Biochemist: What surface does this antibody Fv cover on its target, a DUF1843 domain-containing protein?

The target sequence is: MENESTLEHETTLEHALDVAKANHKQAQKLLEQAIAANASGDVTDQRVEQLRGLLTVATEDLQRVMREQ

The starting Fv is: VH: QVQLQQSGPRLVRPSQTLSLTCAISGDSVSSSDIYWSWIRQSPSRGLEWLGRTYKASRWKNDYAVSVKSRITVNPDTSRNQFTLQLNSVTPEDTALYYCARESLESSGSLSEYFDYWGQGTLVTVSS VL: QSALTQPASVSGSPGQSITISCTGTSSDVLFLMFVNWYQQHPDKAPKVLLYEASKRPSGVSSRFSGSKSGNTASLTISGLQAEDQADYHCSSETDNDNWVFGGGTKLTVL

Here is the predicted structure of the unmutated complex.
Amino acid sequence: MENESTLEHETTLEHALDVAKANHKQAQKLLEQAIAANASGDVTDQRVEQLRGLLTVATEDLQRVMREQ
Amino acid sequence: QVQLQQSGPRLVRPSQTLSLTCAISGDSVSSSDIYWSWIRQSPSRGLEWLGRTYKASRWKNDYAVSVKSRITVNPDTSRNQFTLQLNSVTPEDTALYYCARESLESSGSLSEYFDYWGQGTLVTVSS
Amino acid sequence: QSALTQPASVSGSPGQSITISCTGTSSDVLFLMFVNWYQQHPDKAPKVLLYEASKRPSGVSSRFSGSKSGNTASLTISGLQAEDQADYHCSSETDNDNWVFGGGTKLTVL
Repeated sequence: MENESTLEHETTLEHALDVAKANHKQAQKLLEQAIAANASGDVTDQRVEQLRGLLTVATEDLQRVMREQ
Repeated sequence: QVQLQQSGPRLVRPSQTLSLTCAISGDSVSSSDIYWSWIRQSPSRGLEWLGRTYKASRWKNDYAVSVKSRITVNPDTSRNQFTLQLNSVTPEDTALYYCARESLESSGSLSEYFDYWGQGTLVTVSS
Repeated sequence: QSALTQPASVSGSPGQSITISCTGTSSDVLFLMFVNWYQQHPDKAPKVLLYEASKRPSGVSSRFSGSKSGNTASLTISGLQAEDQADYHCSSETDNDNWVFGGGTKLTVL
């Protein structure tokens, strides 16, 4: 029987992975939307570059969290 | 140095339109990559972002879902200012209203923050 | 209800360190990596302390530091001073290009 400390630790790691996956997926979606909106003049070039940077950071965060599993 | 100076009525009757103006010095309302926001603060709800205006290739707005049906934020390039209009107010709209500039710390930053704020305008909605 | 949850109050003595948490409560909060922290003294507008969870703007004391893990960001104030007595707000951008703020934390320096 696992003790409560072990179960709480495993749940915390699964939550961090879920958050990292969700952030990565959302960063991809936002970048795709921004590229389209930029083409129509609704979003600045700087915003597209910010979202490229966001995707990079979200990707690195997901890789780090996966290594910690 | 950037300064934001607010003006507008401090008492508004229920069902009327709340209108505030934020005059900008030291920057331009049409500056690229700068966002111009309205934020309000009340004891019961704390800080609430309401909406913003900004210049991409054309003028754009983003509005908080909670007020999207009632809010308009407009730039005025000739006077270098931007305005808030909030329609159909109720006593729940009583708050301290701030205008604020959203900007990046540097060109490599990933997110804006509110770096300059107006002085605040306490607006009371009451009969 | 705010999508970002902060404790209503915290307290500490001069010289101590304190930490204020900011937790996302739904999938609406886009990225805690973009959490910003603001200090607000009575009758004053908020002033930014940290951006992107842990970065300090020019002119902000290194006594203010930040971190994040999972759905929680933290502001730590080391070497607590009387002038640190203020309200502290976290904020983040949502996936709908909106900003949200936490409910605020009142810090009392005893």

Structural biologist: It covers two helices and the loop between them. The heavy chain (HC) meets the target's loop around Gly41 and Asp42 and continues along the helix past Gln50. The light chain (LC) covers the target's hydrophobic Leu30 and Leu54 and forms salt bridges with its Arg47. All structures and binding changes here are computed predictions, not measurements.

Residues marked HC or LC are the antibody's, numbered sequentially along each chain; the rest are the target's. Each variant is made from the template, the best design so far.

Biochemist: Would the Fv bind better or worse after LC F34Y and LC D95S?

Structural biologist: Neither, it is predicted to be similar. LC Tyr34 rests against Leu54 as the phenylalanine does, while LC Ser95 gives up a hydrogen bond to Gln26. That bond seems dispensable in this pairing. The template stays.

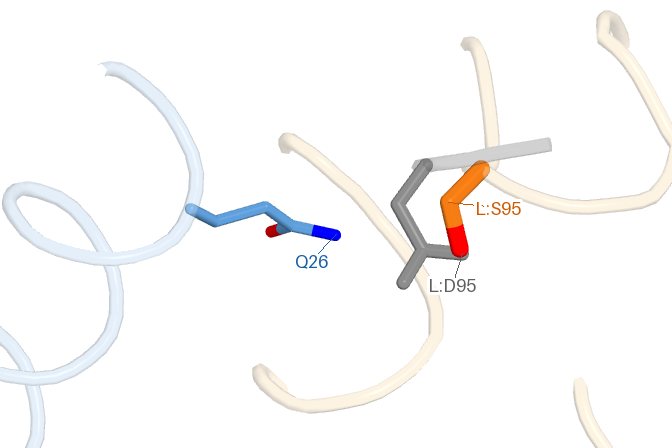
LC D95S beside target Gln26, with the old side chain gray, the new one orange and the target blue. In every panel, a dashed line is a polar contact in that particular model; some don't hold up in repeat predictions, and the text doesn't count them.

Biochemist: After HC D33Y and HC E112Y, does binding go down?

Structural biologist: Yes, predicted binding goes down. In the template, HC Asp33 lies against Gln46 and HC Glu112 hydrogen-bonds to Gln50. Two aromatic rings may crowd this polar patch, but the variant cannot be placed reliably, so its contacts are unknown.

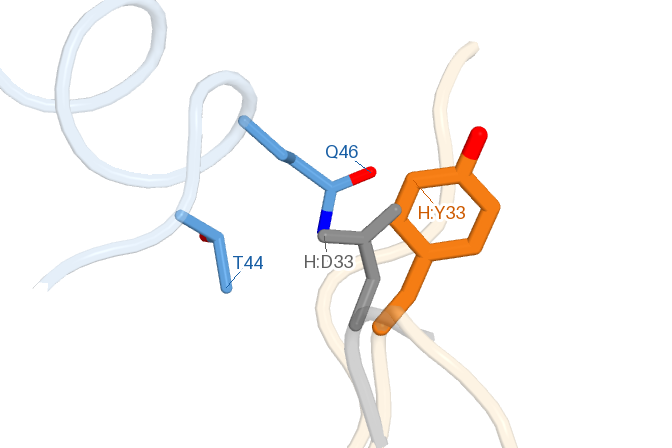
HC D33Y near target Thr44 and Gln46, with the variant laid onto the template's pose.

Biochemist: Rate HC L104A with HC E112S: helps, hurts, or neutral?

Structural biologist: It helps in the prediction and becomes the template. Both shorter side chains largely withdraw from their partners, Gln46 and Gln50. Elsewhere, HC Tyr54 and HC Arg58 gain hydrogen bonds to the backbone of Asp42 and Gly41, respectively, and LC Asp95 gains a salt bridge with Lys29. Less bulk may let the Fv settle better, though neither mutation can take the credit alone.

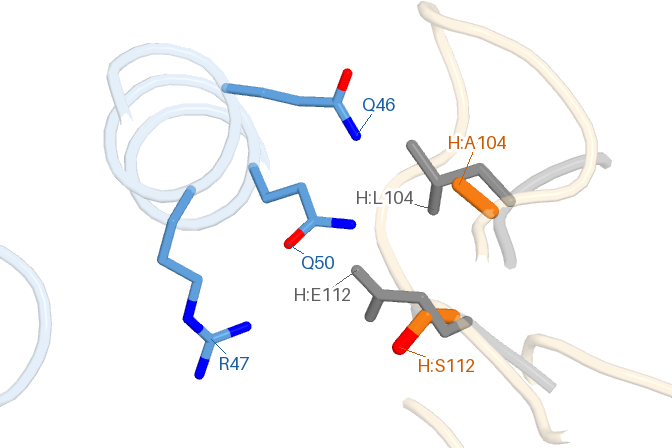
HC E112S and HC L104A with target Gln46, Arg47 and Gln50.

Biochemist: Is HC L110I with LC D95L an improvement or a regression?

Structural biologist: Neither; modelled binding is on par, and the template stays. Either isomer at HC 110 covers Gly53. LC Leu95 exchanges the Lys29 salt bridge for contact with Gln26 and Leu30, possibly an even trade here.

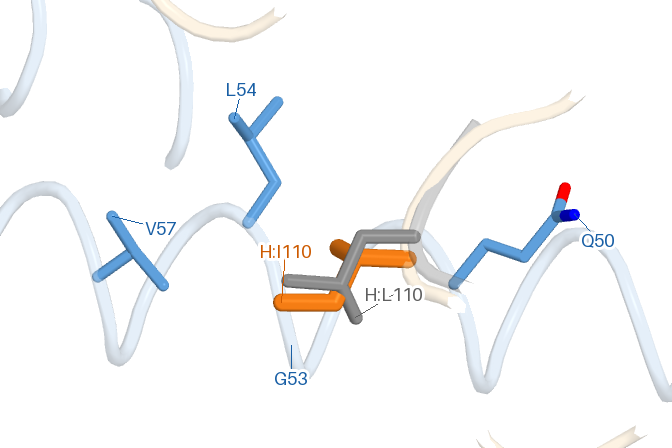
HC L110I with target Gln50, Gly53, Leu54 and Val57.

Biochemist: Would binding be better or worse after HC K60R and HC S112K?

Structural biologist: Worse, by the prediction. HC Arg60 adds a salt bridge with Asp42, but HC Lys112 only grazes Gln46 and Gln50, and the bonds from HC Tyr54 and HC Arg58 to the loop backbone disappear. The new charge pair apparently cannot make up for them.

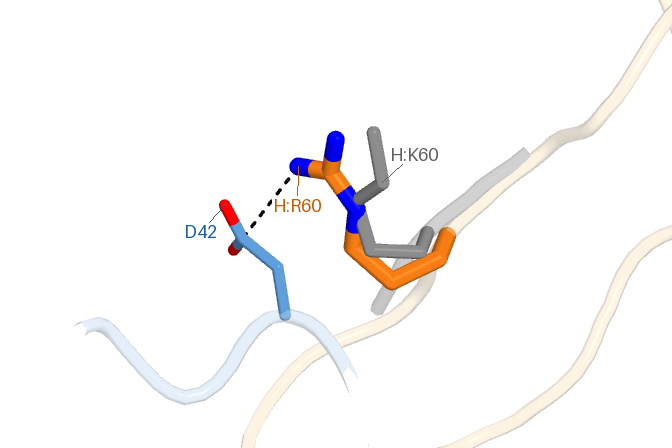
HC K60R beside target Asp42.

Biochemist: Does binding drop with LC F31W and LC E93G?

Structural biologist: Yes, it is expected to drop. LC Phe31 only brushes Asn23, whereas the tryptophan lies against Gln50, Leu51 and Leu54 in a shifted pose. LC Gly93 loses the salt bridge with Arg47, and the one from LC Asp95 to Lys29 also goes. These losses may outweigh the added packing.

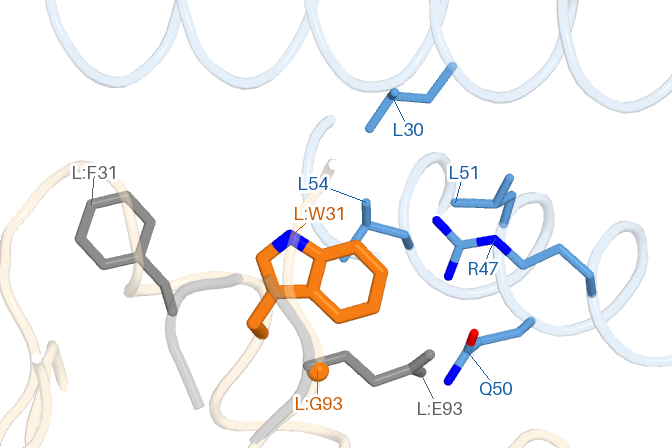
LC F31W and LC E93G with target Leu30, Arg47, Gln50, Leu51 and Leu54, the old binder laid onto the new pose.

Biochemist: How do you rate HC A56L with LC D97W?

Structural biologist: It hurts predicted binding badly. In the template, HC Ala56 nestles against Asp42, Val43 and Thr44, and LC Asp97 pairs with Arg47. Leucine may be too large, and tryptophan removes the charge, but no reliable pose is available to show what happens.

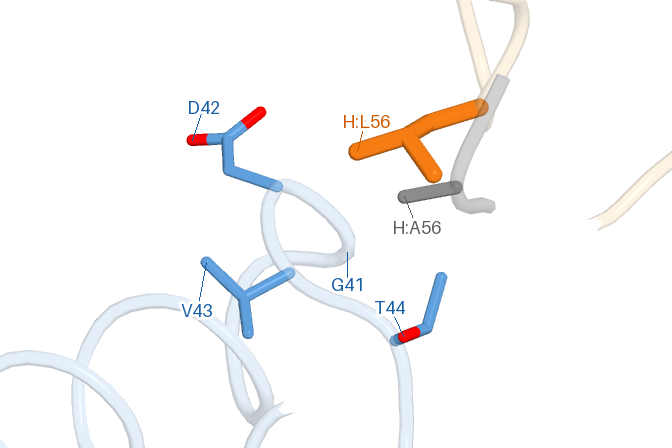
HC A56L with target Gly41, Asp42, Val43 and Thr44.

Biochemist: Is HC S57R with HC S111L a step forward or back?

Structural biologist: Neither; it is computed to match the template, which stays. HC Arg57 keeps the main-chain hydrogen bond to Gly41, which needs no particular side chain, and adds bonds to the backbone of Asn38 and Ala39. HC 111 loses its faint touch on Gln50 and LC Met33 leaves Leu54, perhaps offsetting the additions.

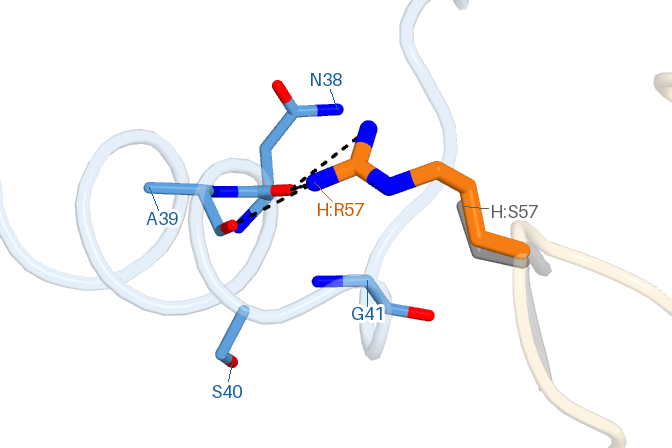
HC S57R with target Asn38, Ala39, Ser40 and Gly41.

Biochemist: Better or worse after LC F31P and LC D95L?

Structural biologist: Neither, predicted binding is similar, so they are not kept. LC Pro31 sits against Asn23 and Gln26, where phenylalanine makes little contact. LC Leu95 reaches Leu30 at the cost of the Lys29 salt bridge. Gains and losses seem to balance.

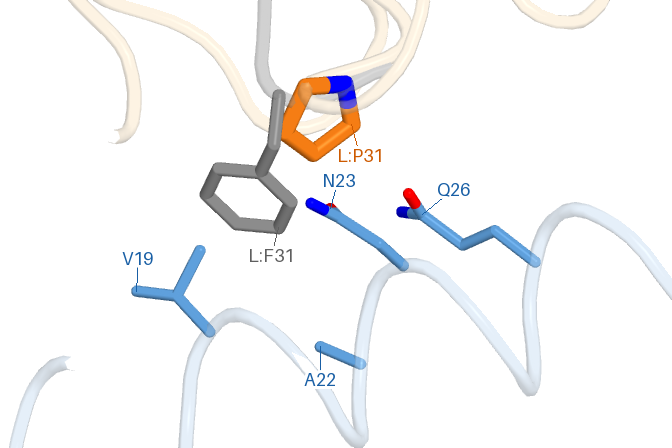
LC F31P with target Val19, Ala22, Asn23 and Gln26.

Biochemist: Does binding fall after HC D33I and LC F34M?

Structural biologist: No, it stays level in the prediction, and the template is unchanged. HC Ile33 loses the aspartate's hydrogen bond to Thr44 but still meets Gln46, and LC Met34 still covers Leu54. Preserving the packing may be enough in this pair.

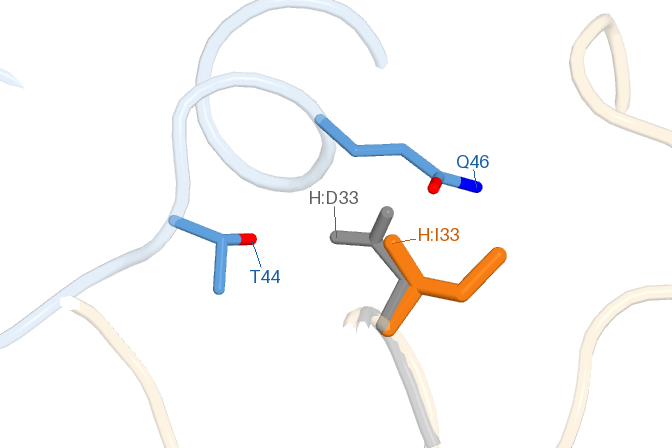
HC D33I with target Thr44 and Gln46.

Biochemist: Rate HC D33E alone: helps, hurts, or neutral?

Structural biologist: It hurts modelled binding. Glutamate keeps the Thr44 hydrogen bond and the Gln46 contact, adds packing against Thr44, and HC Lys60 even gains a salt bridge with Asp42. The contacts don't explain this loss.

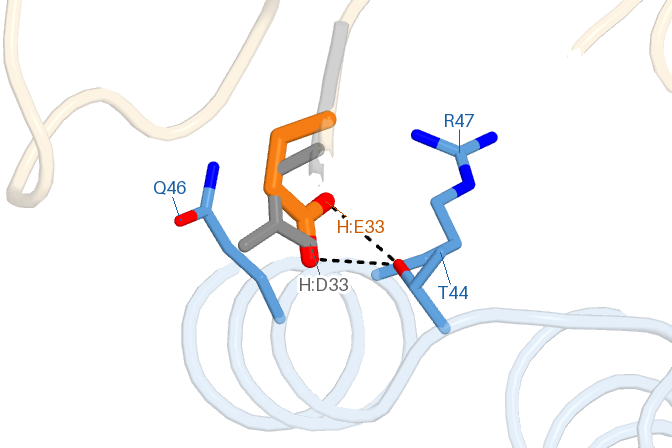
HC D33E with target Thr44, Gln46 and Arg47.

Biochemist: Is LC F34L with LC D95L an improvement or a regression?

Structural biologist: A predicted improvement, and the new template. LC Leu34 keeps the Leu54 contact, LC Leu95 trades the Lys29 salt bridge for Gln26 and Leu30, and LC Met33 leaves Leu54 and meets Asp61. Leucines plausibly suit this hydrophobic patch. Since LC D95L comes out level in its other pairings, the gain may depend on LC F34L or on the combination.

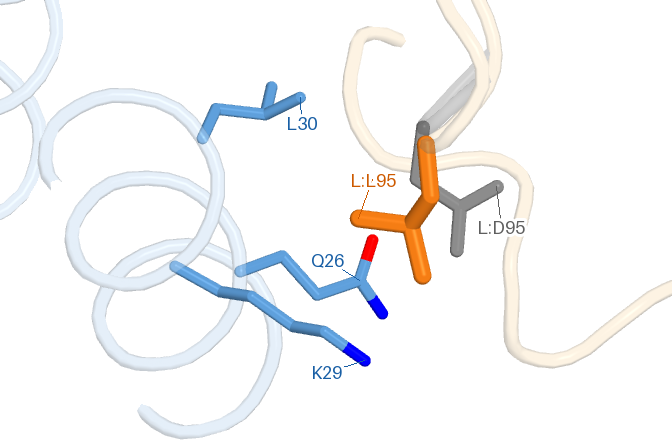
LC D95L with target Gln26, Lys29 and Leu30.

Biochemist: Would the Fv bind better or worse after HC A56G and HC S111R?

Structural biologist: Far worse, as computed. Glycine gives up alanine's hold on Asp42, Val43 and Thr44, while HC Arg111, like the serine, hardly reaches the target. The pose shifts, and HC Tyr54 loses its bond to Asp42. The missing methyl group may loosen the fit on the loop, though the arginine could contribute too.

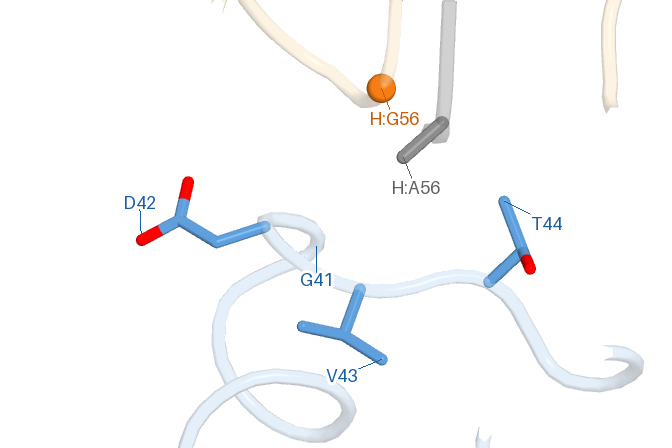
HC A56G with target Gly41, Asp42, Val43 and Thr44.

Biochemist: After HC K60T and LC M33P, does binding go down?

Structural biologist: No, it is expected to hold level, and the template stays. HC Thr60 still touches Asp42. LC Pro33 loses methionine's contacts with Val57 and Asp61, while HC Tyr35 gains a hydrogen bond to Thr44. That end of the helix may matter little, or the new bond may compensate.

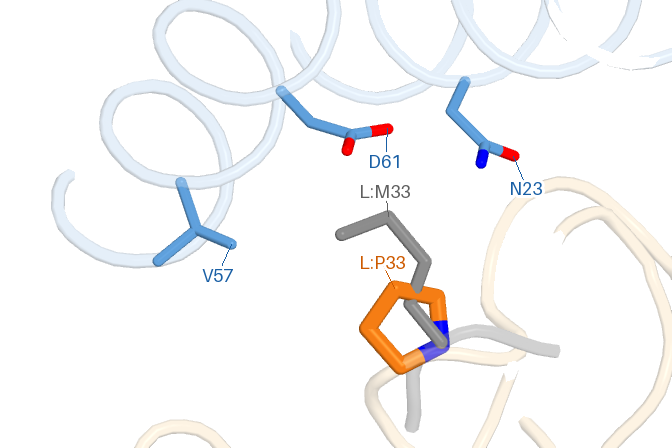
LC M33P with target Asn23, Val57 and Asp61.

Biochemist: Does HC S112N help, hurt, or make no difference?

Structural biologist: It helps predicted binding and is carried forward. Serine only skims Gln50, whereas asparagine hydrogen-bonds to it. A few contacts elsewhere lapse, including HC Leu110 on Val57, but the gain belongs to this single mutation. A compact, neutral amide seems well matched to the glutamine.

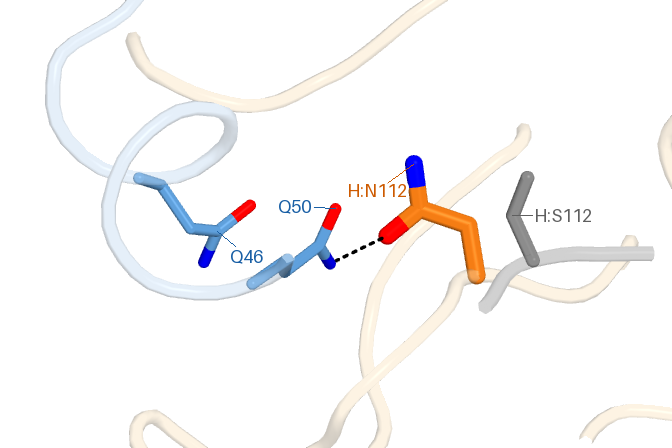
HC S112N with target Gln46 and Gln50.

Biochemist: Which design ranks best overall?

Structural biologist: That last variant, carrying HC L104A, HC E112N, LC F34L and LC D95L relative to the start. It is predicted to bind far better than the starting Fv, with moderate confidence in the modelled interface.

Its sequence is: VH: QVQLQQSGPRLVRPSQTLSLTCAISGDSVSSSDIYWSWIRQSPSRGLEWLGRTYKASRWKNDYAVSVKSRITVNPDTSRNQFTLQLNSVTPEDTALYYCARESAESSGSLSNYFDYWGQGTLVTVSS VL: QSALTQPASVSGSPGQSITISCTGTSSDVLFLMLVNWYQQHPDKAPKVLLYEASKRPSGVSSRFSGSKSGNTASLTISGLQAEDQADYHCSSETLNDNWVFGGGTKLTVL

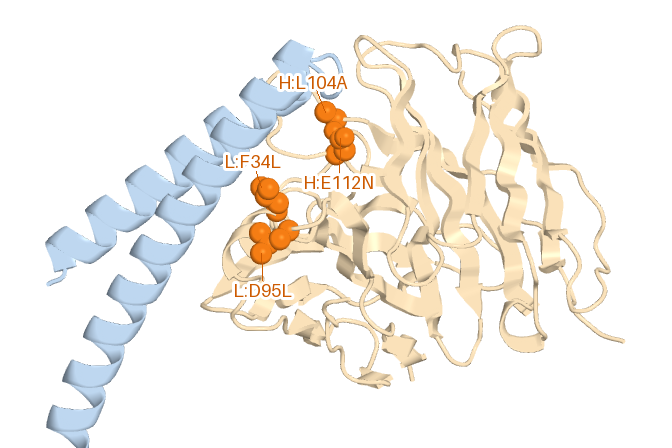
The whole final complex, with the target pale blue, the binder pale orange and side chains that differ from the start as orange spheres.

Biochemist: So what does this target want from a binder?

Structural biologist: The predictions favor a close fit on the target's loop: hydrogen bonds to its backbone from HC Tyr54, HC Ser57 and HC Arg58, a salt bridge from that arginine to Asp42, and a small alanine at HC 56. Along the helices, they favor asparagine at HC 112 for Gln50, alongside a small HC 104, and acidic LC Glu93 and LC Asp97 for Arg47. Leucines at LC 34 and LC 95, taken together, suit Leu54 and Leu30.

They disfavor glutamate at HC 33. On the less certain evidence of paired mutations, they also argue against leucine or glycine at HC 56, tyrosine or lysine at HC 112, and removing either acidic partner of Arg47.